The target is the DNA mismatch repair protein MutT from Alphaproteobacteria.

Target sequence: MALNQGVDFIGVGSSLAILQNQKLLLYKRLKPLEAGFWSIVGGKVDHMEPAPSAARREAEEETGLKIGKVDFLTALERIHTSAKEHWILMIYKTTDFAGEPTLAEPDKLSDFGWFSLDDLPNPLSDVTKAILPFLR

Starting minibinder sequence: SNIITNYAGMSPKEKKEYIKALKQAISIVEDAIKELKKQFKESDDPEVKKLIKHNIKMLENAKKQLEKELKKVQ

Backbone model:
Amino acid sequence: MALNQGVDFIGVGSSLAILQNQKLLLYKRLKPLEAGFWSIVGGKVDHMEPAPSAARREAEEETGLKIGKVDFLTALERIHTSAKEHWILMIYKTTDFAGEPTLAEPDKLSDFGWFSLDDLPNPLSDVTKAILPFLR
Amino acid sequence: SNIITNYAGMSPKEKKEYIKALKQAISIVEDAIKELKKQFKESDDPEVKKLIKHNIKMLENAKKQLEKELKKVQ
Repeated sequence: MALNQGVDFIGVGSSLAILQNQKLLLYKRLKPLEAGFWSIVGGKVDHMEPAPSAARREAEEETGLKIGKVDFLTALERIHTSAKEHWILMIYKTTDFAGEPTLAEPDKLSDFGWFSLDDLPNPLSDVTKAILPFLR
Repeated sequence: SNIITNYAGMSPKEKKEYIKALKQAISIVEDAIKELKKQFKESDDPEVKKLIKHNIKMLENAKKQLEKELKKVQ
């Protein structure tokens, strides 16, 4: 059986804050953990995959956008004791993209929108809340 | 200490994958700490500097946990 990142051992994820005109692109999660929460896009870093490449790949898969340059925003630790999950999250930001966001993975994500940093939807994922100070 | 999993029952293939995953995570965390330290020096926002310093400390502790785990399985 293959080991499950973040559950069987400390996993590494990458996420991408996509910004346009002072608005943040958020997707509403369908799956645990944080089902029903609004979050920046992201996912697991694959074996041998650079962390910024994972952020771009996951964002392209989830949004349908073509992502250009990404810049390091921050990194943080996320522990979910009850779910027995432990993650290190690499967080990037970008304004360099093409296309229009779509609901490209409707089995994982239920909705999306561009939100002003002063008028964000509720509830927000923990990672999304944690990065807001870095987006000013 | 946050022990993530009991590896006593792992197959040889699972142990190899685990070692690779631990080494990759350590490398990524090392790079993140380096980037955070650079950002700390370049930031002029006191609120952001506090968060960066906190995140560096948390990642340094996570690195120690990963290194300790790697030694157990090698």

None of these binders has been made or tested, and all structures and binding effects are computed predictions.

The first trial is A21S, in the binder's second helix, where alanine rests against the target's Phe9. The predicted affinity is about equal to that of the starting design, which remains the working design. Serine keeps the same contact, and its hydroxyl finds no new partner.

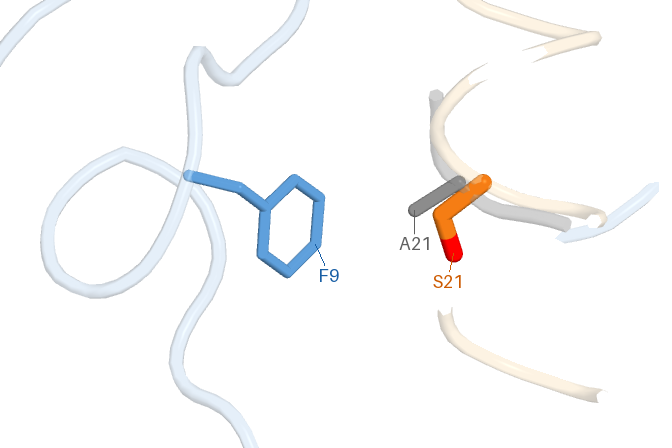
A21S beside the target's Phe9, with the old side chain in gray, the new one in orange and the target in blue. Dashes in these pictures mark polar contacts in a single prediction; a bond that most other predictions lack is treated as absent in the text.

Next, I4F replaces a first-helix isoleucine that lies against the target's Phe9 and Ile10. According to the prediction, the binder is no better or worse at holding the target, and Ile4 stays. The phenylalanine makes no lasting contact, which suggests that the isoleucine contributes little.

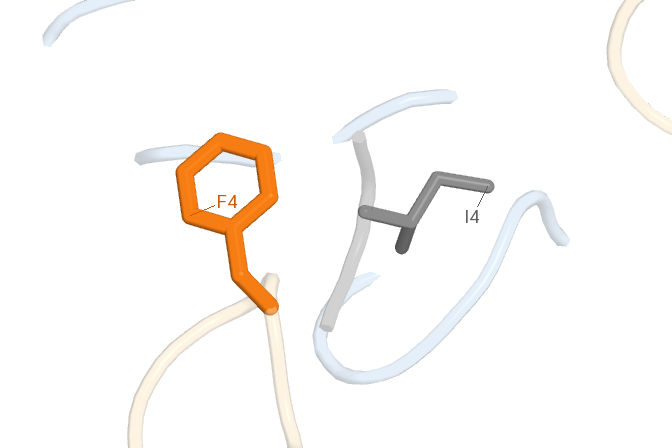
I4F, with the old binder laid onto the new pose and no target residue close enough to draw.

Q39M changes a second-helix glutamine that touches the target's Phe72 and hydrogen-bonds to the backbone of Phe72 and Leu73. When it is introduced, predicted binding holds steady, so the working design is unchanged. Methionine leans on both residues, and this nonpolar contact may offset the lost hydrogen bonds.

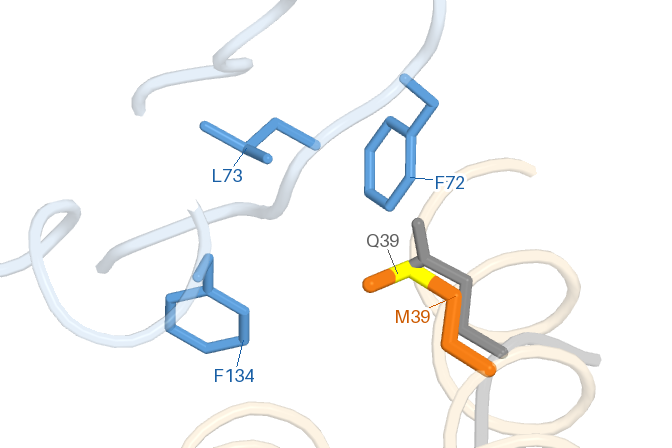
Q39M with the target's Phe72, Leu73 and Phe134.

Y18H and L59W come together. Tyr18, in the second helix, covers the target's Leu3 and Phe9, while Leu59, in the third, grazes its Ala75 and Leu76. This binder is predicted to underperform the working design by a wide margin and is dropped. The model cannot place it reliably on the target. Histidine may weaken a hydrophobic contact, or tryptophan may be too bulky.

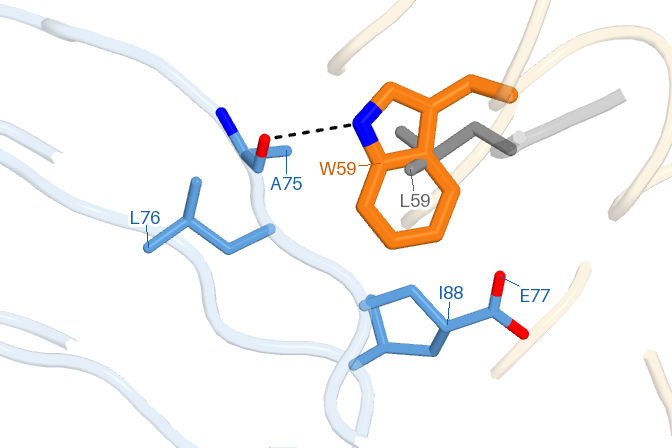
L59W with the target's Ala75, Leu76, Glu77 and Ile88.

The following trial pairs N6R, at a first-helix position with no stable target contact, with A21R, at the alanine beside the target's Phe9. The result is likely a better binder, and it becomes the working design. Arg21 keeps the Phe9 contact, reaches the target's His47 and hydrogen-bonds to its Val45 backbone, while Arg6 only brushes its Asp8. The binder's Glu14 and Glu17 also settle against the target's Leu3. Arginine's long stem and polar tip seem well suited to bridging an aromatic ring and a loop backbone, though neither substitution is tested alone.

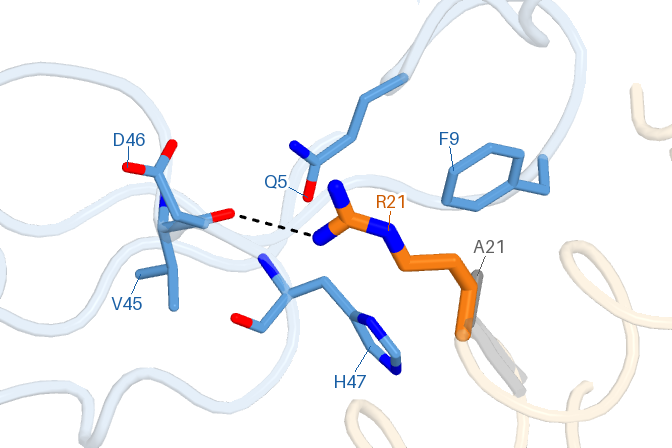
A21R with the target's Gln5, Phe9, Val45, Asp46 and His47.

R21A takes that arginine away from the target's Phe9, Val45 and His47, and Q24K replaces a second-helix glutamine bonded to the backbone of its Asp46 and Glu49. Introducing the pair sharply lowers predicted affinity, and neither is kept. Ala21 touches only Phe9, Lys24 bonds only to Glu49, and the binder's Glu14 and Glu17 leave the target's Leu3. A looser hold on the loop from Val45 to Glu49 is a plausible cause.

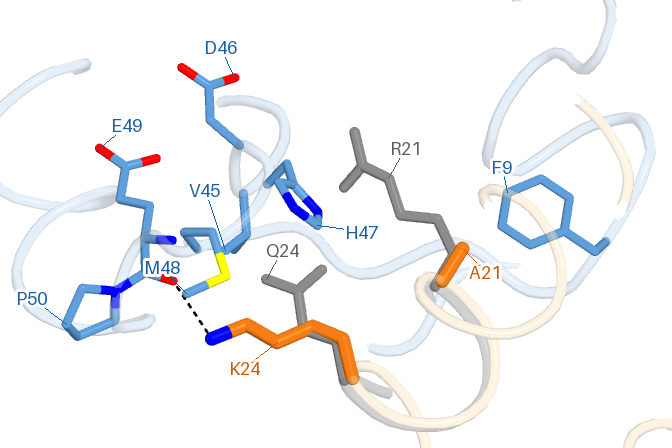
Q24K and R21A with the target's Phe9 and its loop from Val45 to Pro50.

R21E, L36Q, V48I and L59F are tried as a set. Besides Arg21 at that loop, they alter Leu36 on the target's Phe72, and the third helix's Val48 on its Phe134 and Leu59 on its Ala75 and Ile88. The predicted affinity trails that of the working design, which stands. Ile48 adds the target's Pro133 and Phe59 adds its Leu76 and Glu77, while Gln36 stays on Phe72. But Glu21 retains only Phe9, and the binder's Met58 leaves Glu77. Glutamate cannot donate arginine's hydrogen bond, which may outweigh the extra packing.

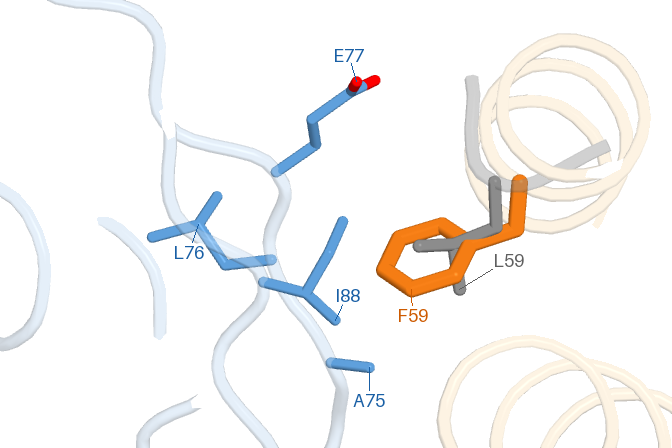
L59F with the target's Ala75, Leu76, Glu77 and Ile88.

E14V and Q24N both shorten second-helix side chains, Glu14 against the target's Met1 and Leu3, and Gln24 at its Asp46 and Glu49 backbone. The prediction has the binder holding the target far less well, so both are discarded. Val14 keeps only Leu3, Asn24 has no lasting contact, and the binder's Arg21 loses its bond to the target's Val45. Asparagine has glutamine's amide but is probably too short to reach the loop.

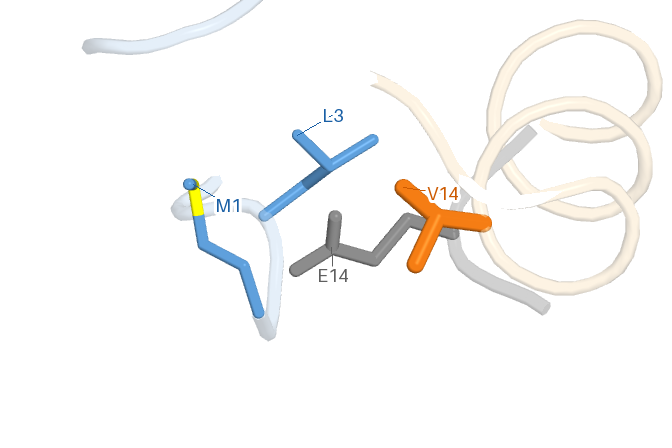
E14V with the target's Met1 and Leu3.

K20R and I28R put arginines into the second helix, where Lys20 touches the target's His47 and Ile28 sits on its hydrophobic Val12, Ala51 and Met90. With these in place, predicted binding declines steeply, and the pair is rejected. Arg20 still meets His47. Arg28 gives up Ala51 and Met90 and bonds to the backbone of Asp46 and Glu49, while the binder's Gln24 loses its Asp46 bond. The likely problem is a charged residue that abandons a greasy patch and competes with its neighbor.

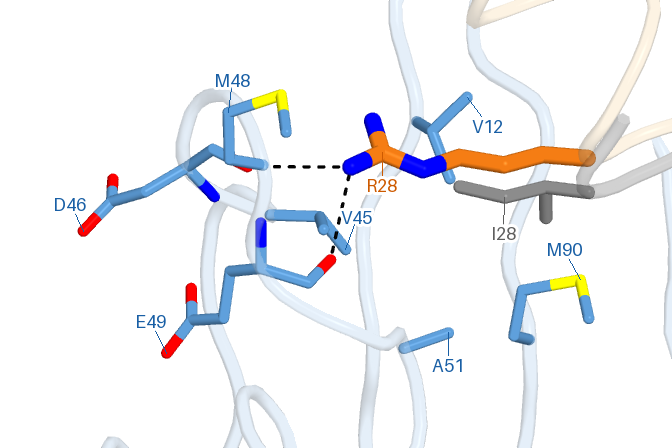
I28R with the target's Val12, Val45, Asp46, Met48, Glu49, Ala51 and Met90.

The next trial combines E14L, E17K, N55Q and L59M. Both glutamates touch the target's Leu3, and Glu14 also its Met1. In the third helix, Asn55 bonds to the target's Ala75 backbone and Leu59 meets its Ala75 and Ile88. This binder is predicted to match the working design and does not replace it. Leu14 adds the target's Ala2, Met59 adds its Leu76 and Glu77, and Gln55 preserves the bond. However, Lys17 loses contact, and the binder's Val48 and Ile52 leave the target's Phe134. Gains and losses may simply cancel.

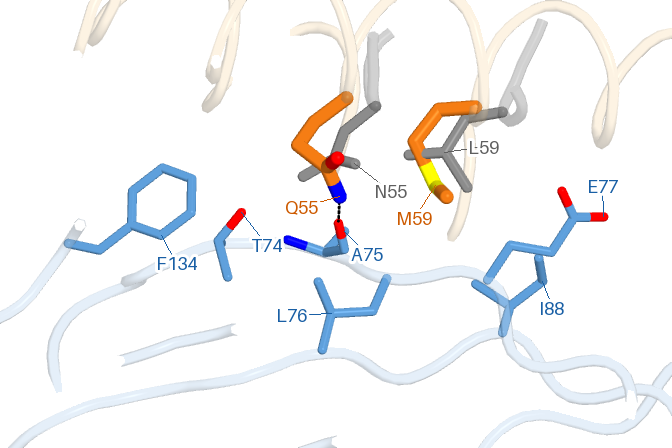
L59M and N55Q with the target's Thr74 to Glu77, Ile88 and Phe134.

I3L alters a first-helix residue that just grazes the target's Ile10, and I28V trims the isoleucine on its Val12, Ala51 and Met90. The result is likely on par with the working design, so both isoleucines stay. Leu3 of the binder makes no stable contact, and Val28 loses Ala51 but holds Val12 and Met90. A slightly smaller hydrophobic residue appears sufficient here.

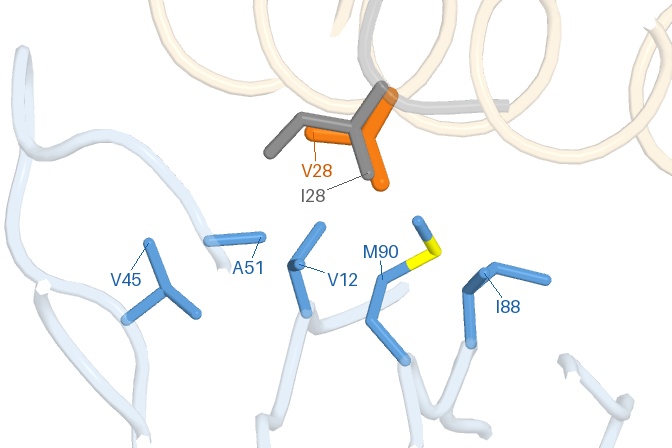
I28V with the target's Val12, Val45, Ala51, Ile88 and Met90.

N2D, A32D, N55S and A62D follow. The binder's Asn2 has no stable contact, its Ala32 faces the target's Met90, its Asn55 bonds to the Ala75 backbone, and its Ala62 lies at the edge of the target's Glu77 and Ile88. Introducing them greatly decreases predicted affinity, and the set is dropped. No reliable pose emerges, so contacts cannot explain the loss. Placing aspartates against nonpolar surface and near a glutamate could be costly, as could shortening Asn55.

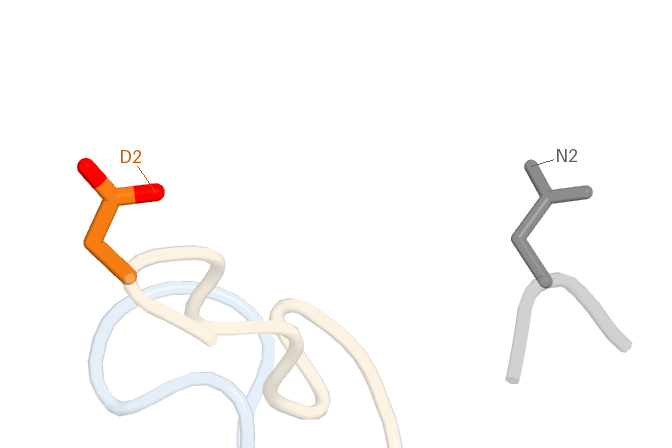
N2D, with the variant laid onto the earlier design's pose and no target residue close enough to draw.

A25H enlarges a second-helix alanine that only skims the target's Val12. The predicted affinity exceeds that of the working design, and His25 is carried forward. The ring nestles against the target's Gln5, Phe9, Gly11 and Val12 and hydrogen-bonds to its Ile10 backbone. The binder's Leu22 also reaches Phe9, although a few contacts elsewhere lapse. This substitution earns the credit alone, probably because histidine fills space that alanine leaves empty while satisfying a backbone polar group.

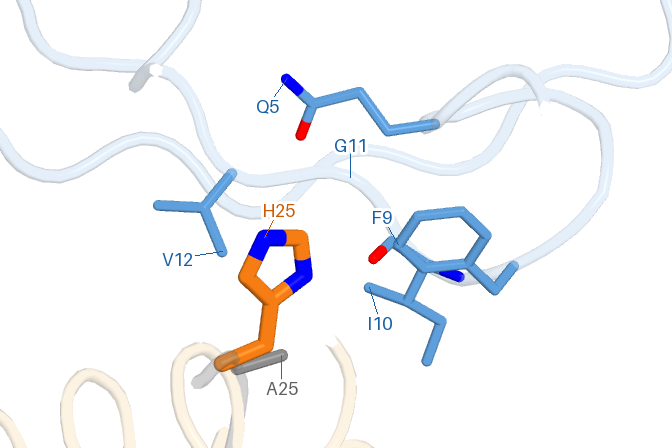
A25H with the target's Gln5, Phe9, Ile10, Gly11 and Val12.

I28P returns to the isoleucine on the target's Val12, Ala51 and Met90. According to the prediction, it makes the binder much worse at holding the target, and Ile28 stays. Proline makes only glancing contact with Met90. The binder's Arg21 loses the target's Val45 and His47, and its Gln24 loses the Glu49 bond. Since valine seems tolerated, the damage probably comes from losing most of the hydrophobic contact and distorting the helix that carries these residues.

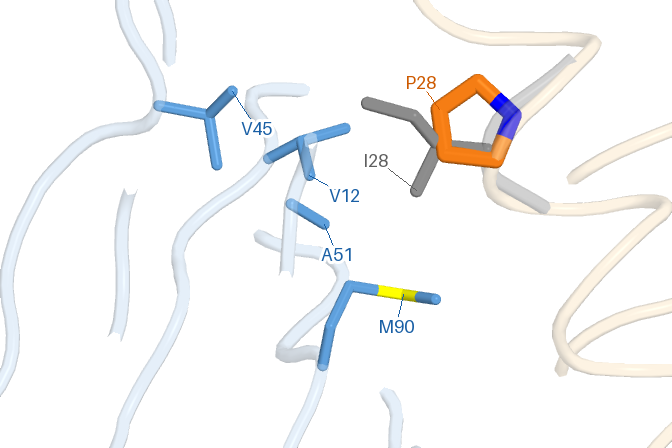
I28P with the target's Val12, Val45, Ala51 and Met90.

I3V, R6E, I28V and L59I are tried together. Ile3 brushes the target's Leu3 and Asp8, and Arg6 now forms a salt bridge with Asp8 and a bond to the Ala2 backbone. Ile28 occupies its usual patch, and Leu59 touches the target's Ala75. When these are introduced, predicted binding holds steady, and none is adopted. Val3 and Glu6 make no lasting contact, Val28 again loses only Ala51, and Ile59 keeps Ala75. The salt bridge looks dispensable, which hints that Arg21 mattered more in the earlier arginine pair.

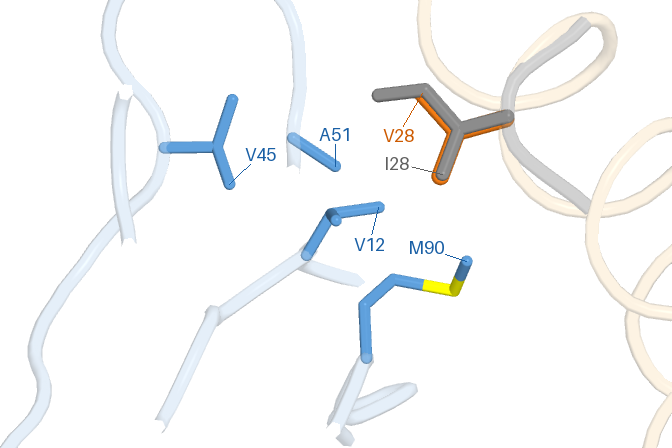
I28V with the target's Val12, Val45, Ala51 and Met90.

T5K and Y7F change first-helix residues that have no stable target contact in the working design. They come with V29L and A32G in the second helix, where Val29 grazes the target's Met90 and Ala32 rests on its Phe72 and Met90. This binder is predicted to outbind the working design and takes its place. Leu29 reaches the target's Ile88, and the binder's His25 gains a hydrogen bond to its Gln5. Gly32 keeps only faint contact, and Lys5 and Phe7 stay clear. Leucine's reach and the room left by glycine may improve the fit, but no substitution is isolated.

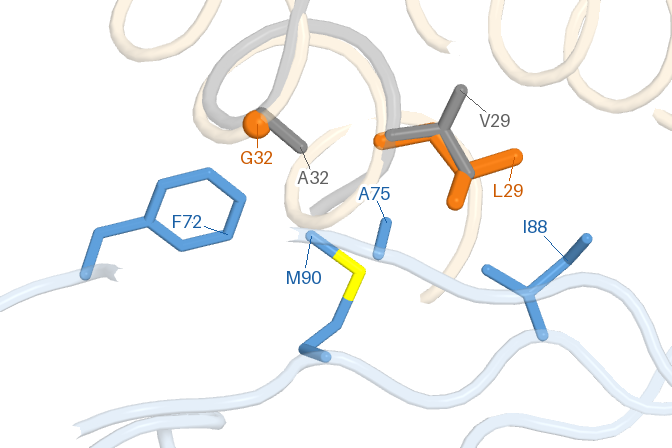
A32G and V29L with the target's Phe72, Ala75, Ile88 and Met90.

M10N replaces a binder loop methionine lying on the target's Leu3, and Q39I replaces the glutamine bonded to its Phe72 and Leu73 backbone. The result is likely on par with the working design, which is retained. Asn10 loses contact, while Ile39 trades the hydrogen bonds for packing against Phe72. As with methionine, nonpolar contact seems to serve about equally well at position 39.

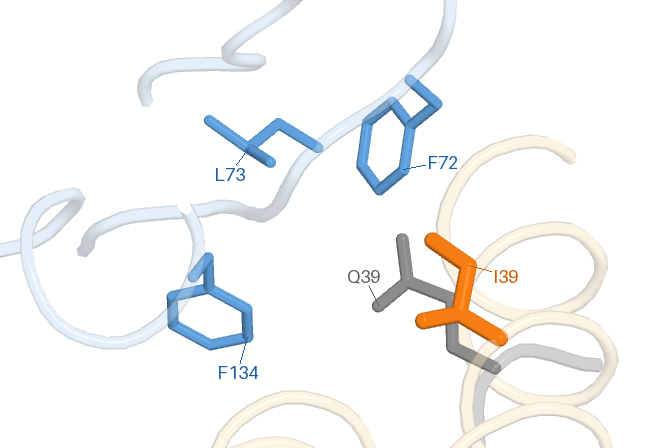
Q39I with the target's Phe72, Leu73 and Phe134.

The best design overall carries T5K, N6R, Y7F, A21R, A25H, V29L and A32G. It is predicted to bind far better than the start, and its interface is modelled with confidence.

Final sequence: SNIIKRFAGMSPKEKKEYIKRLKQHISILEDGIKELKKQFKESDDPEVKKLIKHNIKMLENAKKQLEKELKKVQ

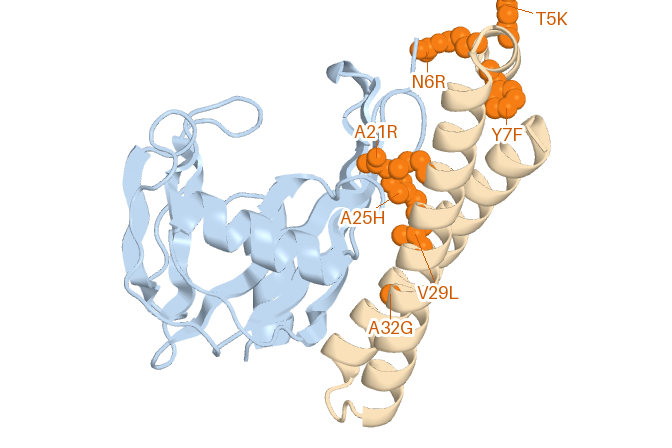
The final complex, with the target in pale blue, the binder in pale orange and the side chains that differ from the start as orange spheres.

The predictions favor a binder whose second helix combines backbone hydrogen bonds with hydrophobic packing. His25 has the clearest support, fitting beside the target's Phe9 to Val12 and bonding to its Ile10 backbone. Arg21 and Gln24 supply long hydrogen-bond donors to the target's loop from Val45 to Glu49, and every variant that replaces either is predicted to bind worse, though always with other substitutions present. Position 28 suits isoleucine or valine against the target's Val12 and Met90. The favored combination also has leucine at 29, reaching the target's Ile88, and a very small residue at 32.

Binder positions 3, 4, 6, 10 and 39 look forgiving, and position 59 appears to accept medium-sized nonpolar side chains. The predictions argue against proline at 28. With less certainty, because these changes come in groups, they also disfavor arginine at 28, aspartate at 32 or 62, histidine at 18 and aromatic bulk at 59.